The target is a pentatricopeptide repeat-containing protein from Sesamum.

Target sequence: MINQGLRPDVVTYNNLISGLCKMQRIQEAYNLFEKLESEGVRPDTITYNILIGYYCKAGLFEQAYALLDRGVASGLTPNTVTWHILVTNLLKRVTRRVEYRSDLN

Starting nanobody, numbered sequentially along the chain: QVQLQESGGGLVQAGGSLRLSCAASGNTGSIDFRGWYRQAPGKEREFVAGIIRSFRGYADSVKGRFTISRDNAKNTVYLQMNSLKPEDTAVYYCAAVVLEPERVYWGQGTQVTVSS

This is the structural model for those sequences.
Amino acid sequence: MINQGLRPDVVTYNNLISGLCKMQRIQEAYNLFEKLESEGVRPDTITYNILIGYYCKAGLFEQAYALLDRGVASGLTPNTVTWHILVTNLLKRVTRRVEYRSDLN
Amino acid sequence: QVQLQESGGGLVQAGGSLRLSCAASGNTGSIDFRGWYRQAPGKEREFVAGIIRSFRGYADSVKGRFTISRDNAKNTVYLQMNSLKPEDTAVYYCAAVVLEPERVYWGQGTQVTVSS
């Protein structure tokens, strides 16, 4: 089937990638991300934040860090949302409560 | 287990500078994240700056004024705070996150007070 004559923009790809991630189809989401780049559509910070977030939720932090590296190499600067995603998922992975108790140390 | 000790806080006039230090000791080889949070009275603790691997990140409110750096030989992370404003007044906490075992470690905090 012919494409609709217009290349999907980054917003369209971001929505599709997010939808696949929500259905826990992360490999398909990554494949779509790779297709976006091969078609000359530049991923934006939202694209990377979506993928980084879902890799972190799955505990795949090395893959999330690799995506961060790739985004920076492409000229993107991680924003406050990027760092919130990374830190929040790291903290959720370990514990939601941090107790300052001297008797626990 | 990781222990974190902040130092370098204090009282400074607006426009001034401070450098915070966070020394880590114990089993530091598997730390994935080092960073700084702050908590002003009546507010929730908020992210200030962090390091993951070679990447540094900053809250929008501190970009261009604060610089995070690391000295691996001393297991110490620094926060250089320039052009300080009264709204930067807070207790600053350093944090370290380890994924194996999965733990977050906090320092005791250091007070930064910026007067007008």
């Amino acid at each position: 089937m012919i494409n609709q004559g217009l290349r999907p923009d980054v917003v369209t790809y971001n929505n599709l990638i997010s939808g696949l991630c929500k259905m826990q189809r992360i490999q398909e989401a990554y494949n779509l991300f790779e297709k976006l780049e091969s078609e000359g559509v530049r991923p934006d910070t939202i694209t990377y934040n979506i993928l980084i977030g879902y890799y972190c939720k799955a505990g795949l932090f090395e893959q999330a860090y690799a995506l961060l590296d790739r985004g920076v190499a492409s000229g993107l600067t991680p924003n406050t949302v990027t760092w919130h995603i990374l830190v929040t998922n790291l903290l959720k992975r370990v514990t939601r409560r941090v107790e300052y108790r001297s008797d626990l140390n | 287990q990781v222990q974190l000790q902040e130092s370098g806080g204090g009282l400074v006039q607006a426009g001034g500078s401070l450098r915070l230090s966070c020394a880590a000791s114990g089993n530091t080889g598997s730390i994935d994240f080092r960073g700084w949070y702050r908590q002003a009275p009546g507010k929730e603790r908020e992210f200030v700056a962090g390091i993951i691997r070679s990447f540094r990140g900053y809250a929008d409110s501190v970009k261009g004024r604060f610089t995070i750096s690391r000295d691996n030989a001393k297991n110490t992370v620094y926060l250089q705070m320039n052009s300080l404003k009264p709204e930067d007044t807070a207790v600053y906490y350093c944090a370290a996150v380890v994924l194996e075992p999965e733990r977050v470690y906090w320092g005791q905090g250091t007070q930064v007070t910026v007067s007008s």

All structures and binding outcomes described here are computational predictions, and none comes from an assay.

The first mutant, G50W in the nanobody's CDR2, is predicted to be strongly deleterious. G50 only grazes target W83, and with tryptophan in its place no reliable binding pose emerges. There is probably too little room for a large ring.

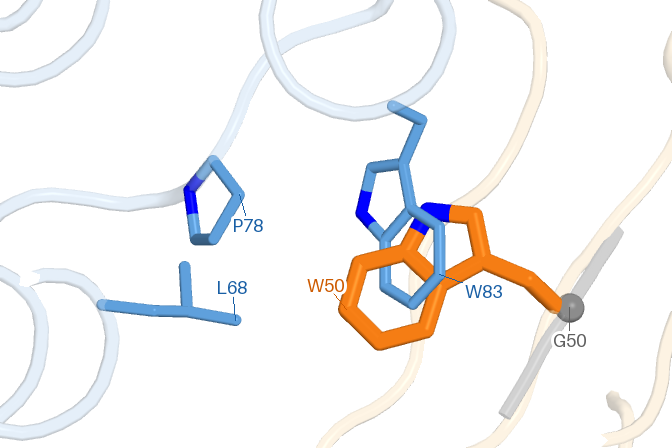
G50W overlaid on the reference pose near target L68, P78 and W83, with the old residue gray, the new one orange and the target blue. Each close-up shows one of several predicted models, with close polar atoms joined by dashes; the discussion ignores those that don't recur across predictions.

F55L, also in CDR2, is predicted to be neutral. The phenylalanine lies against target L68, D69 and V72, whereas the leucine meets P78, T82 and W83. Nanobody D32 gains a hydrogen bond to target Y65 while nanobody D60 loses one to target T80. The exchanges appear to balance, and the starting design remains the reference.

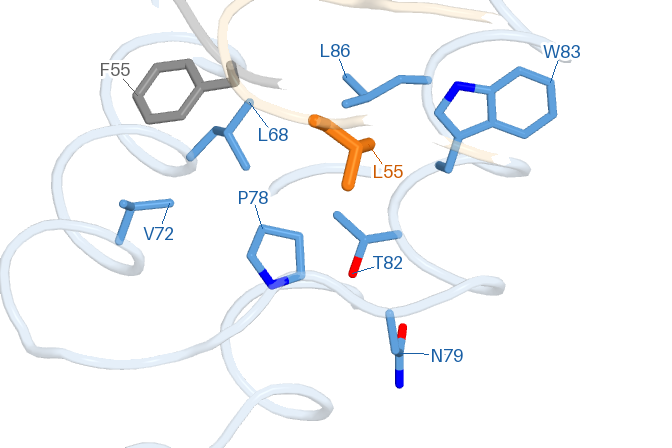
F55L among target L68, V72, P78, T82 and W83.

Together, R53H and G57K in CDR2 and L99R and P101E in CDR3 are computed to be highly favorable, and this mutant becomes the reference. The pose shifts. H53 gives up the arginine's salt bridges to target E62 and D69, but hydrogen-bonds to D69 and rests against Y65 and L68. R99 takes over the bridge to E62 while keeping the leucine's contact with target F61. K57 reaches target T80 and W83, and position 101 makes no lasting contact before or after. Nanobody D32 and S54 also gain hydrogen bonds, to target Y65 and D69 respectively. No single mutation can be credited.

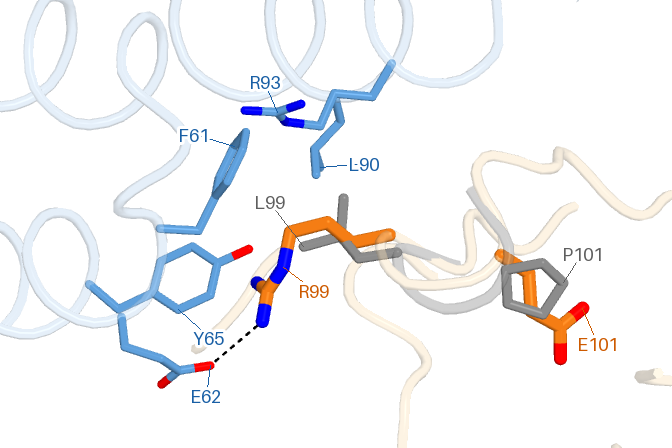
L99R and P101E, with target F61, E62, Y65, L90 and R93.

R99T is predicted to be very harmful. The arginine touches target F61 and pairs with E62, whereas the threonine mutant has no dependable pose. A short, branched side chain presumably cannot reach either partner.

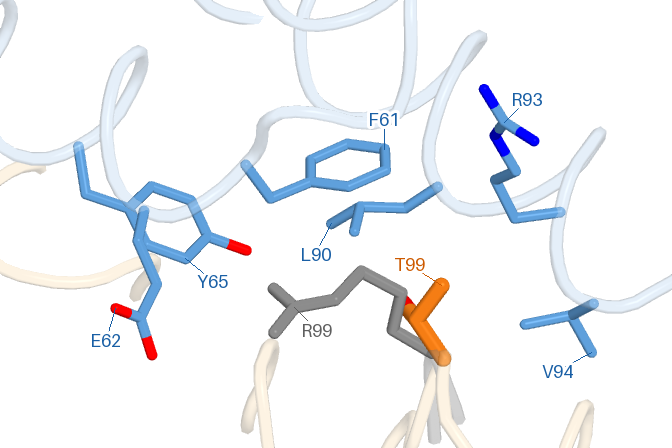
R99T beside target F61, E62 and Y65.

On the current reference, F55L is predicted to be beneficial, and it is carried forward. In the shifted pose F55 already sits against target P78, T82 and W83, and leucine keeps these contacts while adding L68. Neighboring nanobody S54 gains a backbone hydrogen bond to target D69 and a contact with V72. Leucine may fit this largely nonpolar patch better than a flat ring does. Its earlier neutrality shows how a mutation's value depends on the surrounding design.

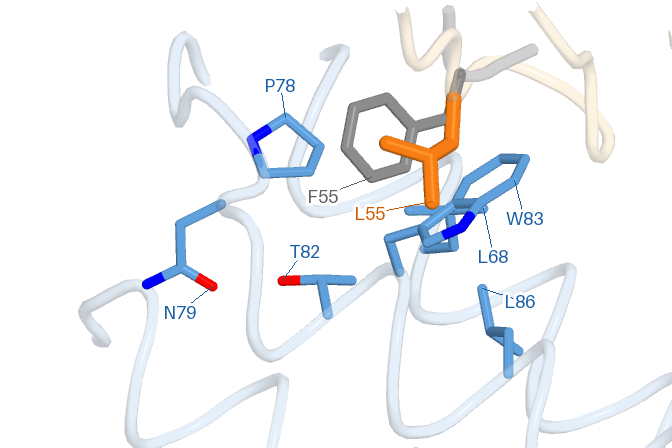
F55L with target L68, P78, T82, W83 and L86.

The combination of I51W, I52V and L55I in CDR2 with R103Y in CDR3 is computed to be highly unfavorable. Position 51 stays marginal, I55 keeps the leucine's partners, and Y103 finds target R97. However, the shorter V52 loses target Y65, and nanobody S54 loses its hold on target D69 and V72. Subtle changes in side-chain shape may have displaced CDR2, although the cause is not isolated.

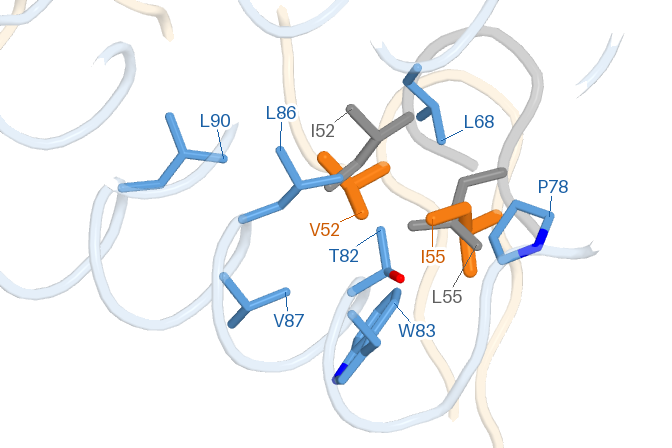
L55I and I52V against target L68, P78, W83 and L86.

The next mutant carries F33Y and R34T in CDR1, R56T in CDR2 and V104I in CDR3. It is predicted to be helpful and becomes the reference. Y33 keeps the phenylalanine's contact with target W83 and exchanges target L104 for V87. T34 stays clear of the target, T56 only brushes W83, and I104 meets target V94 as the valine did. Nanobody I52 and L55 gain target V87 and L86 respectively, and K57 hydrogen-bonds to target H84, though some other contacts lapse. A closer fit along the helix bearing W83 may account for the gain, which belongs to the set as a whole.

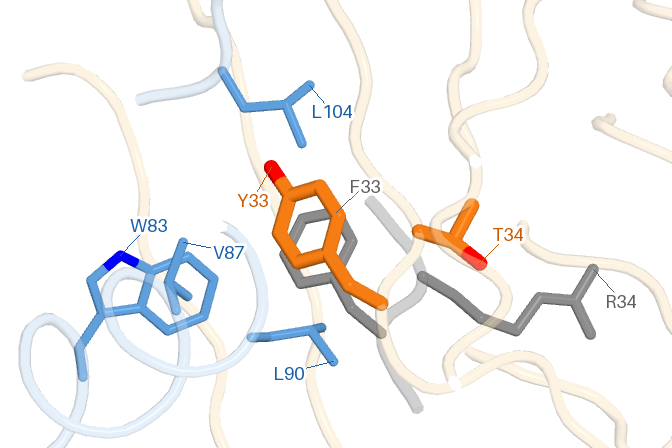
F33Y and R34T, with target W83, V87, L90 and L104.

I104N is predicted to be harmless but no improvement, so isoleucine stays. A nonpolar contact with target V94 gives way to a hydrogen bond with target S102, suggesting that this position can use either kind of interaction.

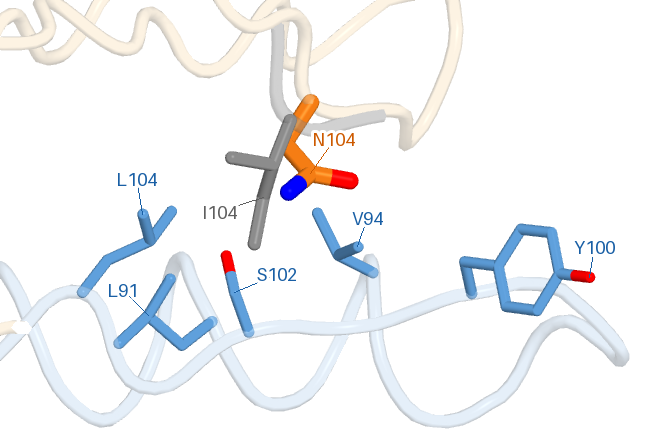
I104N near target L91, V94 and S102.

A mutant combining D32S, T56I, V97Y and R103I is predicted to be strongly deleterious. In CDR1, D32 hydrogen-bonds to target Y65 and leans on L90, but the shorter serine scarcely reaches either. Nanobody K57 also loses its bond to target H84. Position 56 stays peripheral, while in CDR3 Y97 adds target V94 to its L90 contact and I103 meets target R96 and V98. These additions may not make up for the lost hydrogen bonds.

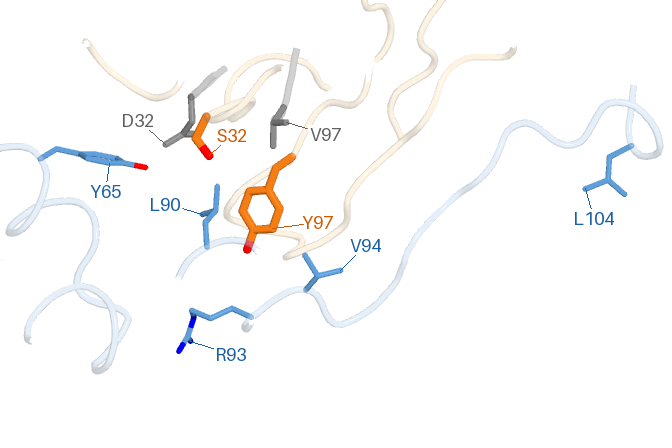
V97Y and D32S near target Y65, L90, R93 and V94.

G50S, I52P, L55N and V97I together are computed to be very unfavorable. No credible pose is found. In the reference, I52 and L55 cover the nonpolar surface around target W83 and L86, and V97 touches target L90. Proline could distort CDR2 and asparagine brings a polar group into that surface, but the additions at 50 and 97 may also contribute.

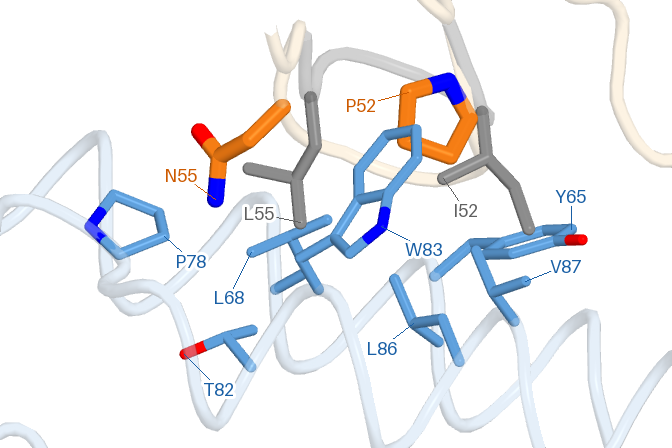
L55N and I52P overlaid on the reference pose at target L68, W83, L86 and V87.

A severely harmful effect is predicted for H53W, K57L, E102W and I104T in combination. The binding mode becomes uncertain. The replaced residues supply hydrogen bonds from H53 to target D69 and from K57 to target H84, salt bridges from E102 to target R93 and R97, and the contact of I104 with target V94. Removing so much polar pairing while adding bulky rings is a plausible cause.

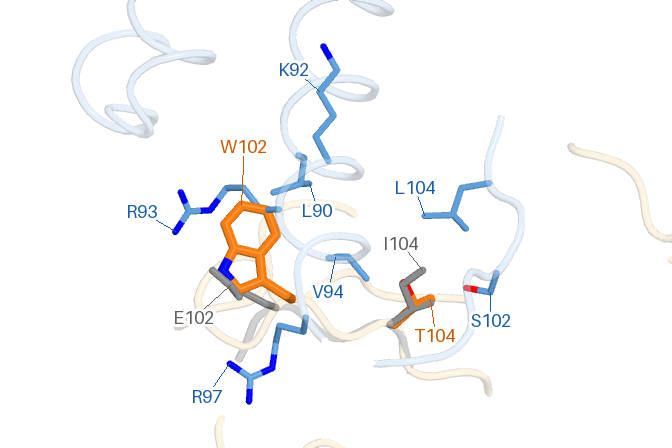
E102W and I104T overlaid on the reference pose near target R93, V94 and R97.

Y33R on its own is predicted to be highly deleterious. The tyrosine lies against target W83 and V87, and without it the complex cannot be modelled reliably. This surface accommodates phenylalanine or tyrosine, so it probably favors an aromatic ring over a flexible, charged chain.

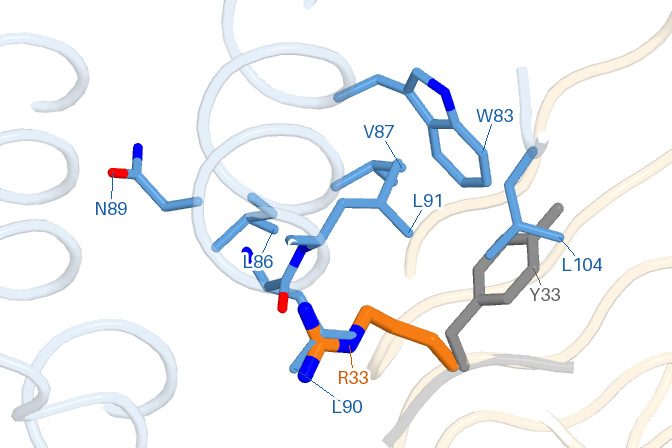
Y33R overlaid on the reference pose beside target W83, V87 and L90.

The mutant with I52S, H53Y, L55E and R99Y is computed to be strongly unfavorable. It adopts a different pose. S52 and E55 leave the patch around target W83 and L86 to hydrogen-bond with T80, and Y53 has no stable partner. Y99 abandons target F61, E62 and L90 for L68, D69, V72 and W83. The new hydrogen bonds seem a poor replacement for the original nonpolar fit.

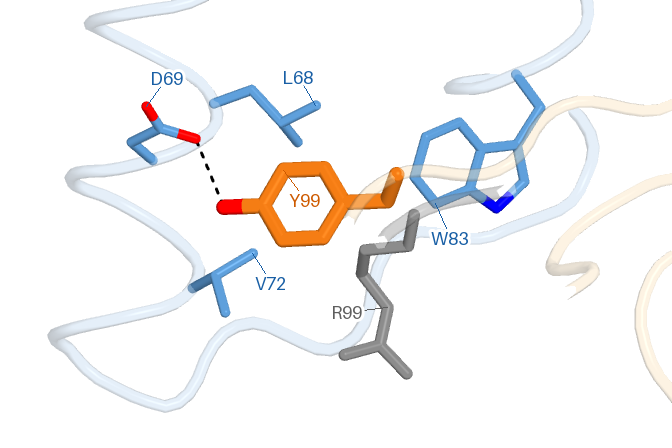
R99Y with target L68, D69, V72 and W83, the reference nanobody being overlaid on the new pose.

Combining D32G, G50H, I51L and L55Y is predicted to be very harmful. No convincing pose remains. Glycine removes the side chain that bonds to target Y65, while rings at 50 and 55 may crowd the area around target W83. I51 has little target contact to lose.

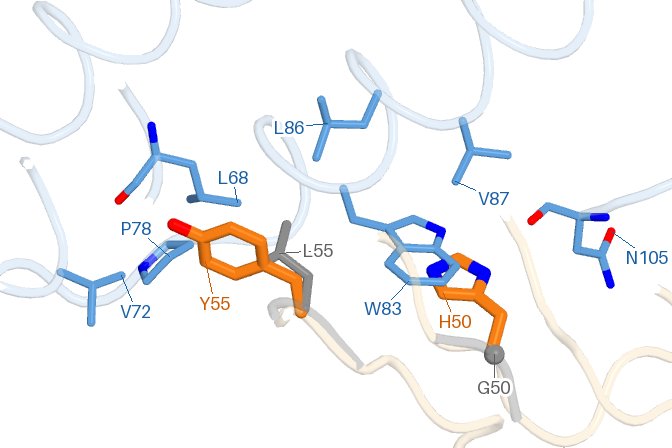
L55Y and G50H overlaid on the reference pose near target L68, P78, W83 and L86.

G50S, I51L, R99G and E102D are jointly predicted to be severely deleterious. The nanobody again cannot be placed with confidence. Glycine at 99 forfeits the contacts with target F61, E62 and L90, and aspartate at 102 keeps the charge but has less reach toward target R93 and R97. The mutations at 50 and 51, both on the margin of target W83, could also matter.

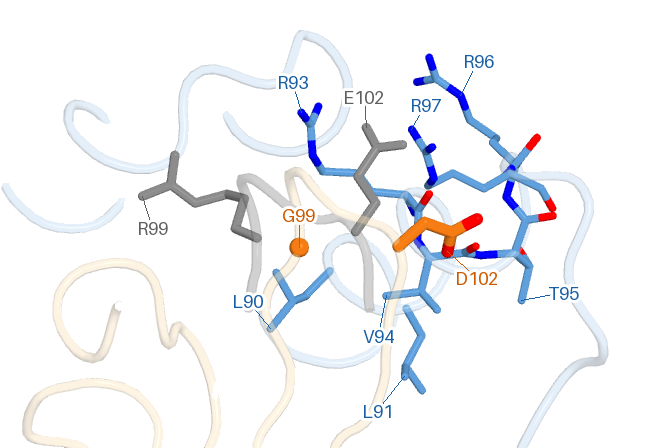
E102D and R99G overlaid on the reference pose near target L90, R93 and R97.

L55E alone is computed to be highly unfavorable. Leucine nestles among target L68, P78, T82, W83 and L86, whereas the glutamate mutant lacks a well-defined pose. Burying a carboxylate there, with no positive partner, is likely to be costly.

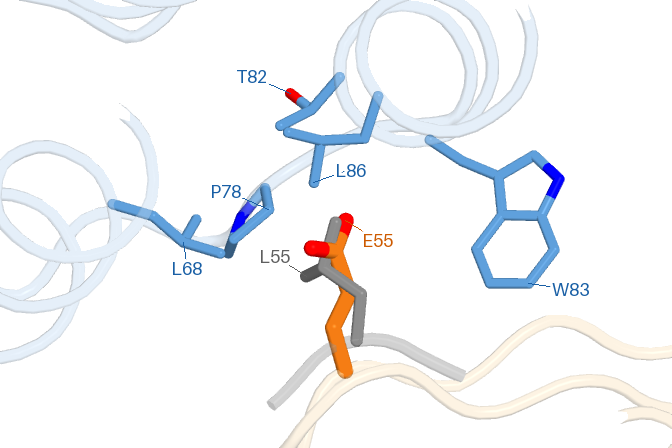
L55E overlaid on the reference pose among target L68, P78, T82, W83 and L86.

The set G29S, H53R, R99L and E102R is predicted to be neutral, leaving the reference unchanged. Position 29 in CDR1 stays away from the target. R53 forms a salt bridge with target D69 in place of the histidine's hydrogen bond. L99 loses target E62 but lies against F61, L90 and R93, so nonpolar reach may matter here as much as charge. R102 replaces salt bridges with a like charge close to target R93, and the contacts do not explain why this is tolerated.

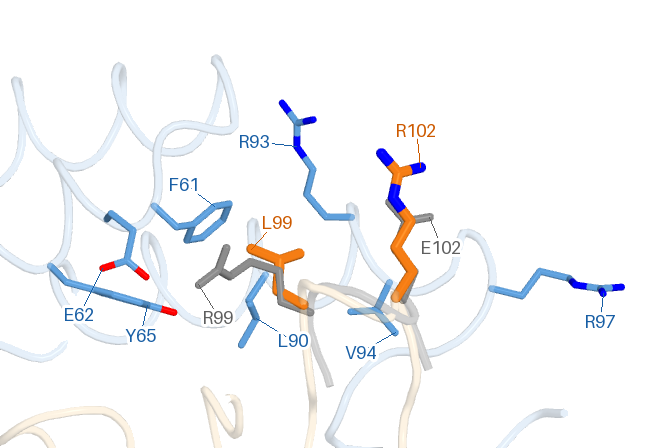
R99L and E102R with target F61, E62, L90, R93 and R97.

For I52T, V97A, E101Y and R103K together, the predicted effect is strongly harmful. The model settles on no trustworthy pose. Threonine adds polarity where I52 meets target W83, L86 and V87, and alanine shortens the side chain facing target L90. These are likelier causes than the mutations at 101 and 103, where the original residues only skim the target.

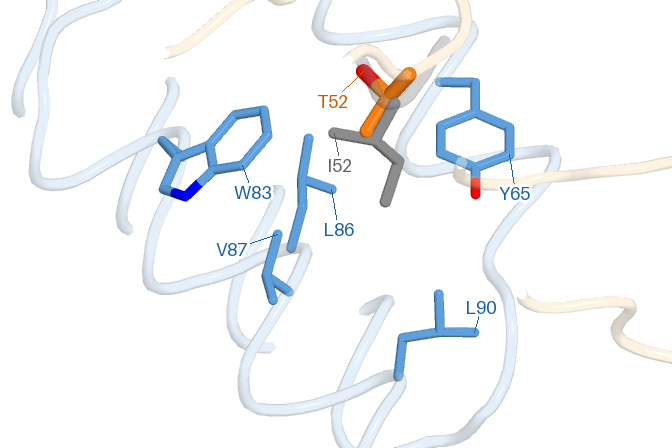
I52T overlaid on the reference pose beside target W83, L86 and V87.

D32N, H53R, R99L and E102N in combination are computed to be very unfavorable. R53 and L99 make the same contacts as in the neutral mutant that shares them, which directs suspicion toward the asparagines. N32 keeps the hydrogen bond to target Y65 but loses L90, and N102 hydrogen-bonds to target R93 without the glutamate's salt bridges. Nanobody K57 also loses its bond to target H84. These changes only partly explain so large a decline.

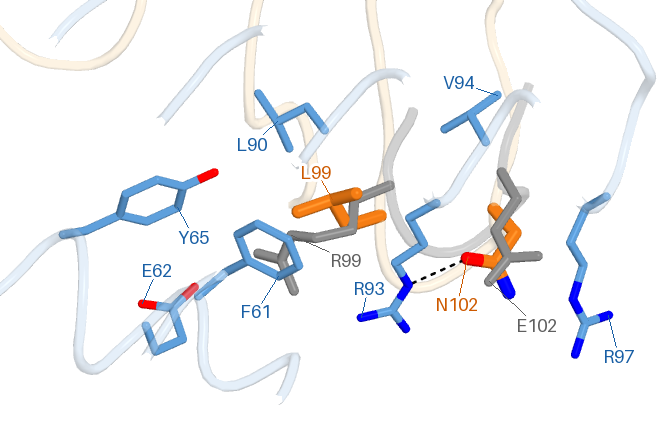
R99L and E102N with target F61, E62, L90, R93 and R97.

The best design overall is the reference carrying F33Y, R34T, R53H, F55L, R56T, G57K, L99R, P101E and V104I. It is predicted to bind far better than the starting nanobody, with a confidently modelled interface.

Final sequence: QVQLQESGGGLVQAGGSLRLSCAASGNTGSIDYTGWYRQAPGKEREFVAGIIHSLTKYADSVKGRFTISRDNAKNTVYLQMNSLKPEDTAVYYCAAVVREEERIYWGQGTQVTVSS

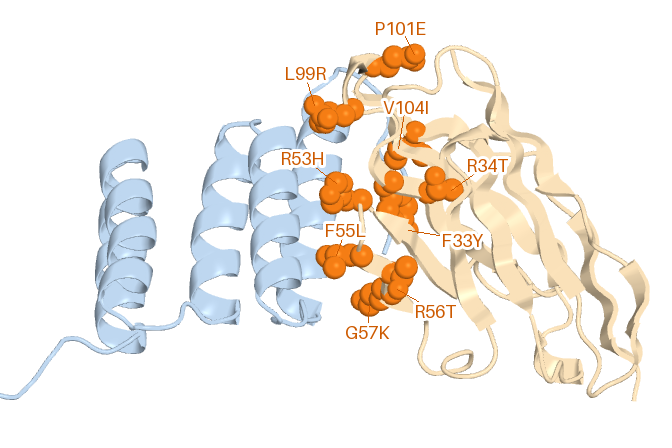
The final complex, with the target pale blue, the nanobody pale orange and the side chains that differ from the start shown as orange spheres.

The predictions favor a nanobody that covers the nonpolar surface formed by target L68, P78, W83, L86, V87 and L90, using an aromatic ring at 33, isoleucine at 52, leucine at 55 and valine at 97. Single mutants give the clearest support at 33 and 55, and at 99, where arginine reaches target F61 and E62. Leucine can also serve at 99 alongside other changes.

Around this core, the favored polar partners are nanobody D32 for target Y65, histidine or arginine at 53 for target D69, and K57 for target H84. Nanobody E102 pairs with target R93 and R97, though it does not appear indispensable, and position 104 accepts either isoleucine or asparagine. The predictions argue against enlarging G50, placing charge at 33 or 55, and putting a short side chain at 99. Less directly, they also disfavor replacing D32 or making position 52 smaller or more polar.